An aspartate on a helix of Streptomyces coenzyme PQQ synthesis protein D (PqqD) sits among hydrophobic side chains, at the heart of the site addressed here by a nanobody. All structures and binding outcomes come from computational prediction, and none has been measured experimentally.

Target: MAAPHPFGPEAVPRRSMSARMRKFRGKLIVANGPHAVELDEIGTFVFKRVDGQATVQGIAEQLAAEYDVSVQVAAEDIGELLADLAGSGVVEATAP

Starting nanobody: EVQLVESGGGVVQPGGSLRLSCVASRIIDPFFTMAWYRQTPGNQRDWLATIFALGFTTYADSVKGRFTVSRDNAKNTVYLQMNSLRPEDTALYYCRDKKNGYWGQGTLVTVSS

Predicted structure:
Amino acid sequence: MAAPHPFGPEAVPRRSMSARMRKFRGKLIVANGPHAVELDEIGTFVFKRVDGQATVQGIAEQLAAEYDVSVQVAAEDIGELLADLAGSGVVEATAP
Amino acid sequence: EVQLVESGGGVVQPGGSLRLSCVASRIIDPFFTMAWYRQTPGNQRDWLATIFALGFTTYADSVKGRFTVSRDNAKNTVYLQMNSLRPEDTALYYCRDKKNGYWGQGTLVTVSS
């Protein structure tokens, strides 16, 4: 099975205090120290909604409506994206 | 069990291009998250790019604009198109099934004049 991560449907992601972002050639680049990640259109859509208030499920519902895709698949992908960004120190899950 | 086999590596001059392939031994659900990494001797594997089940992608800053990841689900294959290659891109390149944690064996890319 895939490694577990804290970004299930009920999780509320937030941006790390030390994360930085900027636009480059129309794409969003998010970074913490030496680790920078370029996000495409969908990744940018998701990251812009990471605000410490929206749940993964809520972001997934918006993504699914915008792009006409399964909410379940969107939630799984969002969770994986956020886990990767957390590994780079860019986002974190809100502790219970 | 899934086996991942990378191919397409070789020797190329600076400024050149290569396309790497990663073929899975079993049909992969088109929603699998797949990623590319590379490794130089004595160092950890560096993440390069990820393609998600919905098809969107993320890239490490070091390869942005030069590398493109894509997928052909009918062929159970993920590709890494590498353009504008530099000597510092010399490494062993791996694909990974991020969902299930499997790694390929690696394919060597050498960029040398």

Numbering runs sequentially along each chain and follows no antibody scheme. The aspartate is target D77, and the nanobody's CDR2 loop lies over it. Each mutant is built from and compared with the parent, the best design up to that point.

## Mutant 1 (CDR2)

In T58->N + Y59->M, binder T58 rests on target V37, and Y59 pairs its backbone with that of target E38. Predicted affinity decreases sharply, and no reliable complex is modelled. Asparagine may suit the valine poorly, or the pair may disturb the backbone pairing along this strand.

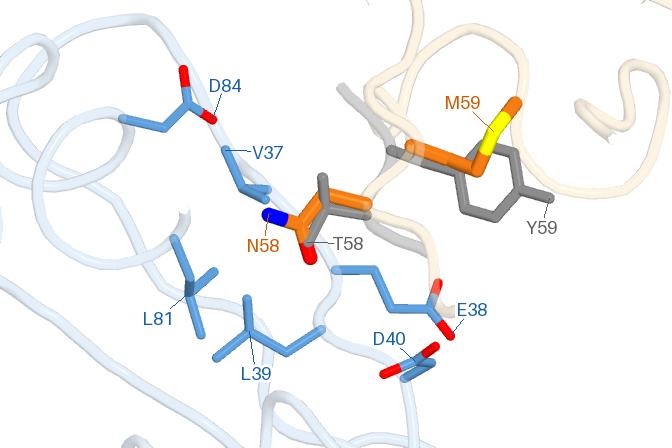
T58->N + Y59->M near target V37 and E38, with old side chains gray, new ones orange and target residues blue. Here and below, any dashes link polar atoms that lie close in one sampled model; the description keeps to bonds found in a majority of the models.

## Mutant 2 (CDR2)

F52->R + F56->H replaces rings that both touch target D77 and L81; F52 also meets target E80, and F56 target I42 and G43. The pair is expected to reduce affinity greatly, and the binding position becomes uncertain. Despite the nearby acids, this surface probably needs nonpolar cover.

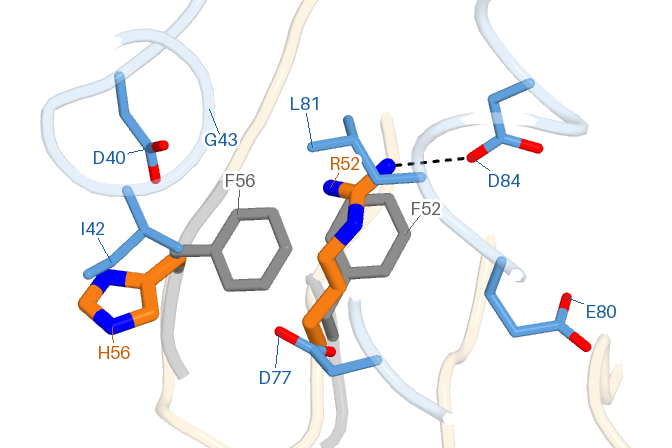
F52->R + F56->H beside target I42, D77, E80 and L81.

## Mutant 3 (CDR1 and CDR2)

F31->Y + F52->K changes the binder rings lying against target V73 and against D77, E80 and L81, respectively. Again predicted affinity decreases steeply, with no dependable placement. Lysine, like arginine, may be unable to replace the flat face of F52, although tyrosine could contribute.

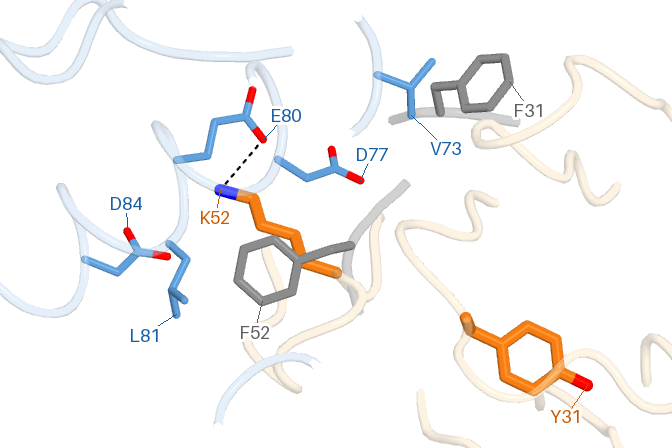
F31->Y + F52->K near target V73, D77, E80 and L81.

## Mutant 4 (CDR2)

A53->L + T57->K alters an alanine whose backbone hydrogen-bonds to target D77 and a threonine that bonds to target D40 through both backbone and side chain. Predicted affinity is essentially unchanged, and the parent stays.

Both backbone bonds survive, and L53 now rests on target V73 and D77. Binder T50 gains a hydrogen bond to target D84, but the threonine's side-chain bond disappears, as does the backbone pairing of binder K99 with target A2. Gains and losses may cancel.

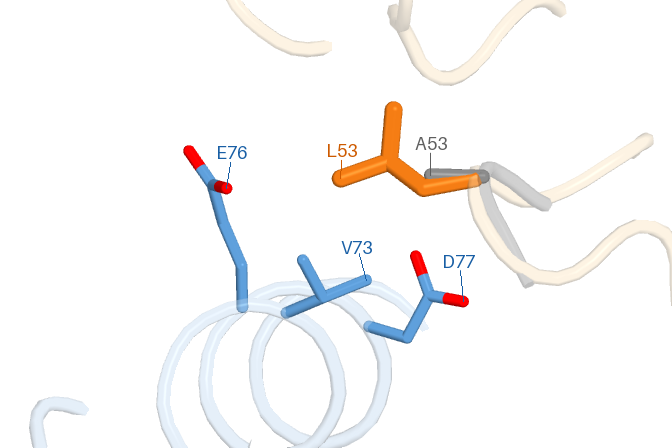
A53->L beside target V73, E76 and D77.

## Mutant 5 (CDR2)

F56->L + Y59->W changes the ring over target I42, G43, D77 and L81 and the residue paired with target E38. A large decrease in predicted affinity follows, without a credible complex. Hydrophobicity alone may not suffice at 56, or tryptophan may crowd the strand.

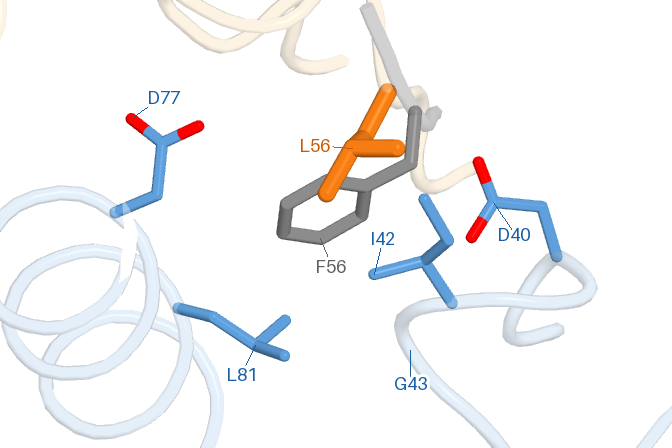
F56->L beside target I42, G43, D77 and L81.

## Mutant 6 (CDR1 and CDR2)

F31->W + L54->R replaces the ring on target V73 and a leucine that nestles among target V69, V73, A74 and D77, its backbone bonded to D77. This is expected to reduce affinity severely, and no convincing arrangement emerges. Burying a charge in the leucine's largely nonpolar niche is a plausible cause.

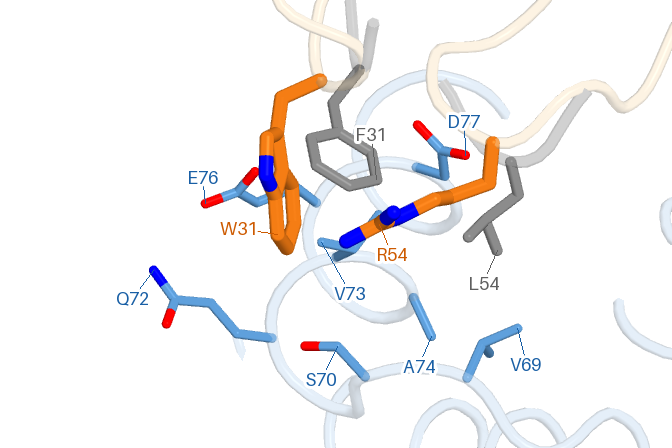
F31->W + L54->R, overlaid on the parent's pose, near target V69, V73, A74 and D77.

## Mutant 7 (CDR2)

L54->Q + T58->N puts amides at the contacts with target V69, V73 and A74 and with target V37. Predicted affinity decreases markedly, and the nanobody has no well-defined position. Either amide could lose water without finding a replacement hydrogen-bond partner.

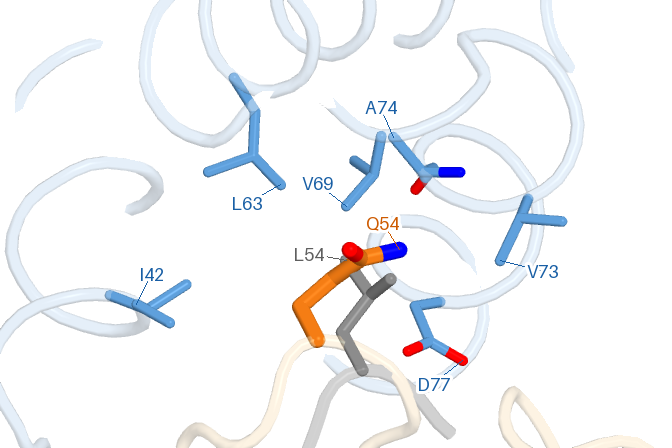
L54->Q among target V69, V73, A74 and D77.

## Mutant 8 (CDR2)

A53->V + F56->H changes the alanine bonded to target D77 and the ring beside target I42 and L81. The combination is expected to reduce affinity greatly, leaving the docking unresolved. Position 53 accepts leucine in mutant 4, so the smaller, more polar ring at 56 is the likelier cause.

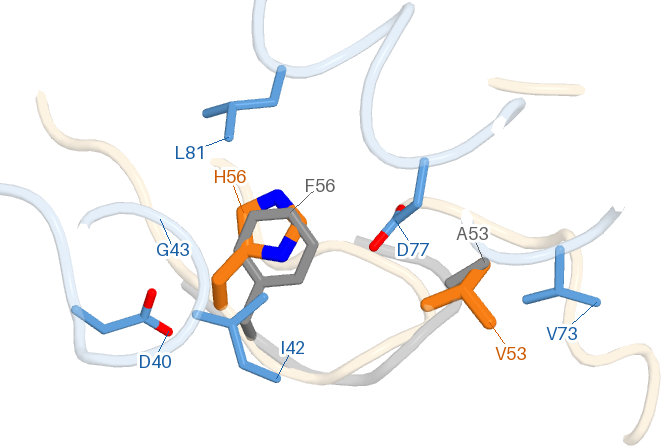
A53->V + F56->H near target I42, V73, D77 and L81.

## Mutant 9 (CDR2)

L54->Q + F56->N replaces the side chains that cover target V69, V73 and A74 on one side of D77 and I42 and L81 on the other. Predicted affinity decreases heavily, with no trustworthy pose. The loop presumably loses too much hydrophobic surface.

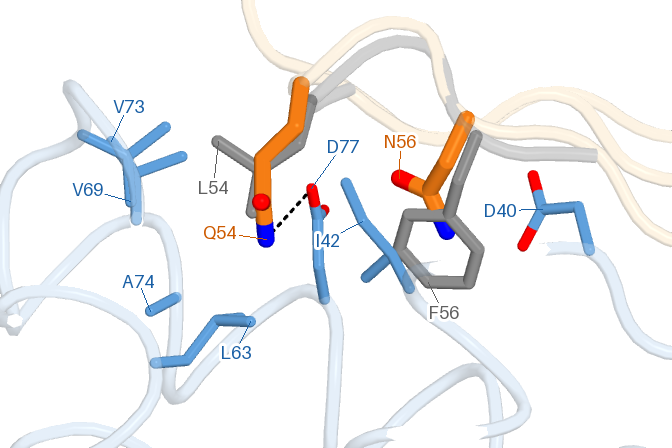
L54->Q + F56->N near target I42, V69, A74 and D77.

## Mutant 10 (CDR1 and CDR2)

F31->L + L54->N alters residues that both touch target V73, with L54 also reaching V69, A74 and D77. The decrease in predicted affinity is again large, and no firm placement is found. Every polar replacement for L54 fares this way, suggesting a nonpolar requirement, though none is tested alone.

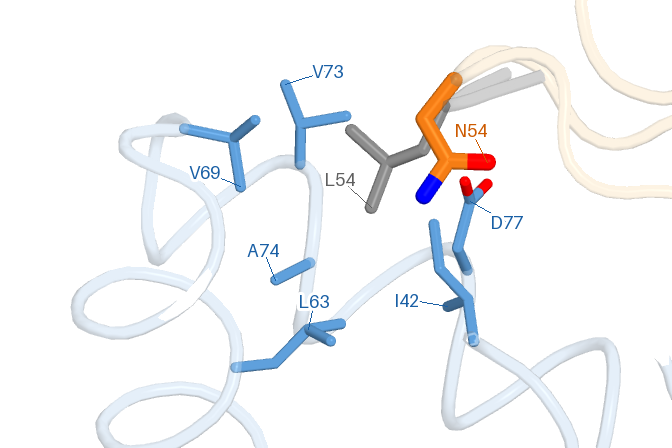
L54->N, overlaid on the parent's pose, among target V69, V73, A74 and D77.

## Mutant 11 (CDR1 and CDR2)

F31->I + F56->Y exchanges the ring on target V73 and adds a hydroxyl to the ring against target I42, G43, D77 and L81. These conservative substitutions are expected to reduce affinity sharply, and the modelled complex is unreliable. There may be no room for the hydroxyl, though isoleucine's role is unresolved.

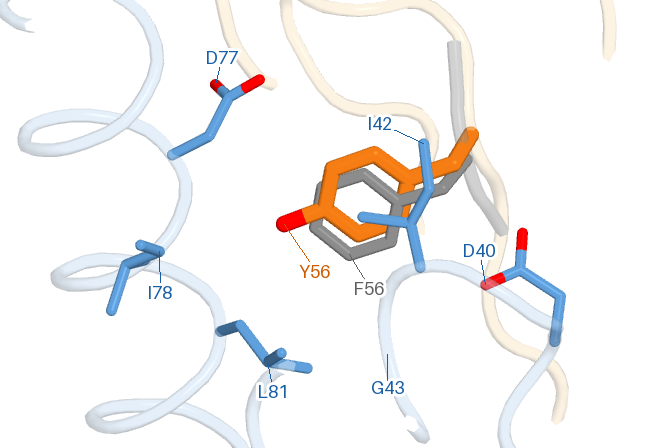
F56->Y beside target I42, G43, D77 and L81.

## Mutant 12 (CDR2)

A53->L + F56->R changes the alanine bonded to target D77 and the ring spanning target I42 to L81. Predicted affinity decreases drastically, without a settled binding mode. Because L53 is tolerated in mutant 4, the evidence points to arginine as a poor substitute for that ring.

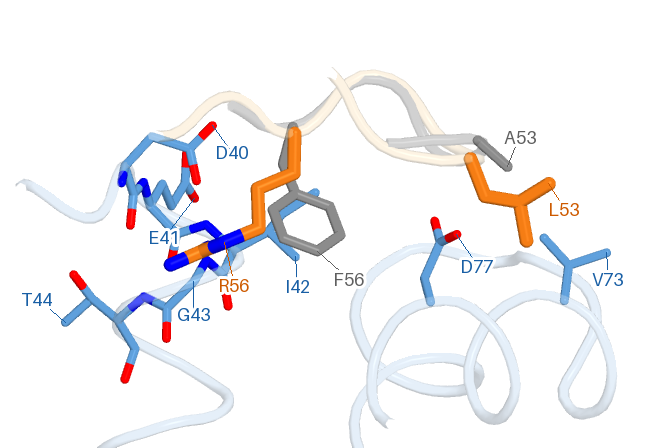
A53->L + F56->R, overlaid on the parent's pose, near target D40, I42, V73 and D77.

## Mutant 13 (CDR1 and CDR2)

F31->A + A53->I trims the ring on target V73 and enlarges the alanine bonded to target D77. Predicted affinity increases, and this mutant becomes the parent.

A31 makes no lasting contact, while I53 lies against target V73, E76 and D77 and keeps the backbone bond. Isoleucine appears to take over the covering of V73, perhaps in space the ring vacates, but the two effects cannot be separated.

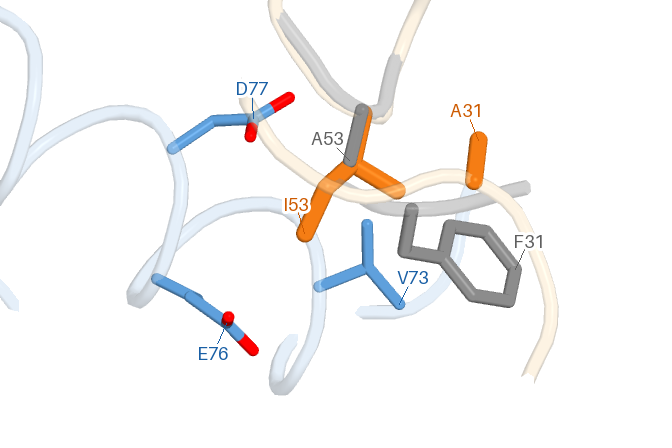
F31->A + A53->I beside target V73, E76 and D77.

## Mutant 14 (CDR2)

I53->V + F56->P shortens the side chain on target V73, E76 and D77 and replaces the ring now touching target D40, I42, G43, D77 and L81. The pair is expected to reduce affinity strongly, and no clear pose remains. Proline removes the aromatic surface and may also distort the loop.

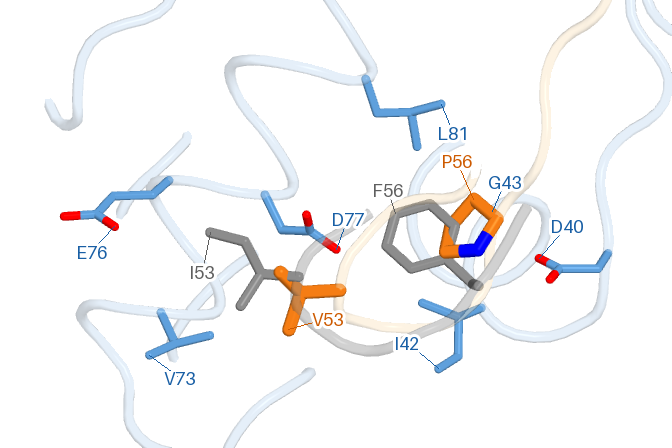
I53->V + F56->P near target I42, V73, D77 and L81.

## Mutant 15 (CDR2 and CDR3)

T58->A + K98->R changes the threonine on target V37 and a lysine that forms a salt bridge with target D84. This is expected to enhance affinity, and both substitutions are carried forward.

R98 bridges target E80 as well as D84, which its broad guanidinium group probably permits, while A58 only grazes target V37, E38, L39 and L81. Binder T33 gains contact with target E80, and framework W47 with target D84. Binder F56 loses target G43 and L81, and binder K99 its salt bridge to target E76. The extra arginine bridge is a plausible but unisolated source of the gain.

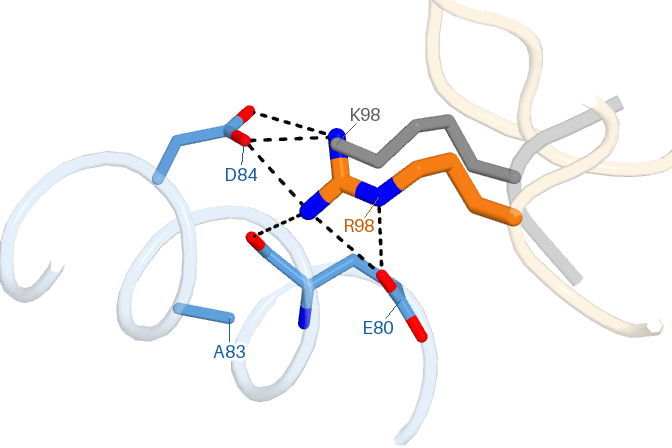
K98->R beside target E80, A83 and D84.

## Mutant 16 (CDR1)

P30->E + T33->P replaces a proline with no persistent target contact and a threonine resting on target E80. Predicted affinity increases, making this the new parent.

E30 remains free of the target, and P33 keeps the E80 contact. Binder F56 regains target G43, while the L54 side chain leaves target D77. These shifts explain little; relocating the proline may favor a suitable loop shape.

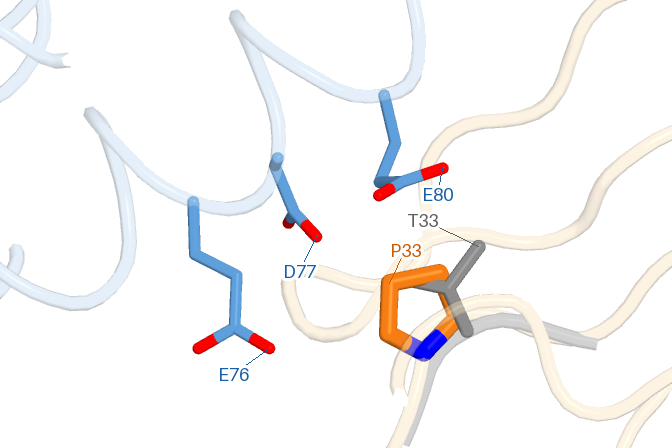
T33->P near target E76, D77 and E80.

## Mutant 17 (CDR1)

I28->T + F32->H changes hydrophobic binder residues that make no sustained contact with PqqD. The pair is expected to enhance affinity and is retained. Neither new residue engages the target steadily, so contacts do not explain the gain; an indirect effect on CDR1 is possible.

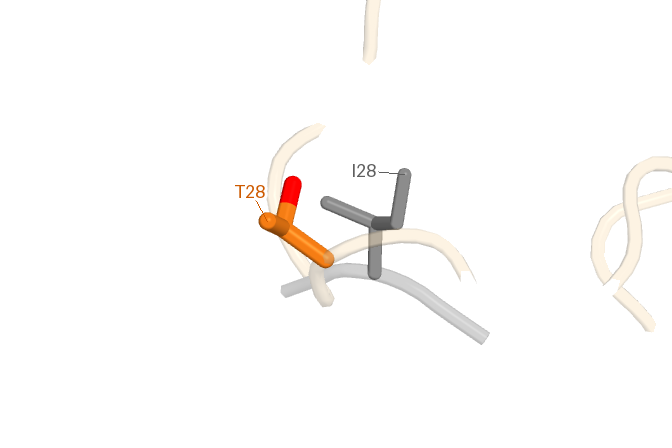
I28->T, with no target residue close enough to be drawn.

## Final design

Mutant 17 is the best design overall, with a confidently modelled interface and predicted affinity far above the start. It carries I28->T + P30->E + F31->A + F32->H + T33->P + A53->I + T58->A + K98->R.

Sequence: EVQLVESGGGVVQPGGSLRLSCVASRITDEAHPMAWYRQTPGNQRDWLATIFILGFTAYADSVKGRFTVSRDNAKNTVYLQMNSLRPEDTALYYCRDRKNGYWGQGTLVTVSS

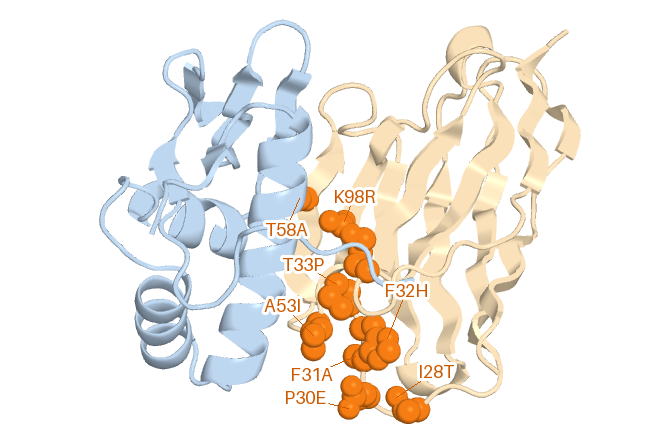
The final complex, with the target pale blue, the binder pale orange and side chains that differ from the start as orange spheres.

## What the predictions favor

The predictions favor a hydrophobic CDR2 around target D77, whose charge is met by the backbone of binder residues 53 and 54. Binder F52 covers target D77, E80 and L81, and F56 lies on target I42, G43 and D77. Aliphatic side chains suit the adjoining patch, with binder I53 on target V73 and E76, and L54 on target V69, V73 and A74.

Backbone hydrogen bonds from binder T57, Y59 and D61 secure target D40, E38 and A36, and binder N100 pairs with target A2. Positive charge fits in CDR3, where R98 bridges target E80 and D84, and K99 again bridges target E76. Binder W47 and T50 also engage D84. Small residues are accommodated at binder positions 31 and 58, and proline at 33.

The predictions argue against basic residues at binder position 52, polar or charged residues at 54, and every tested replacement of F56, even tyrosine. Asparagine at 58 and methionine or tryptophan at 59 are also suspect. All these warnings rest on paired substitutions, so they are firmest where several mutants agree, as at 54 and 56.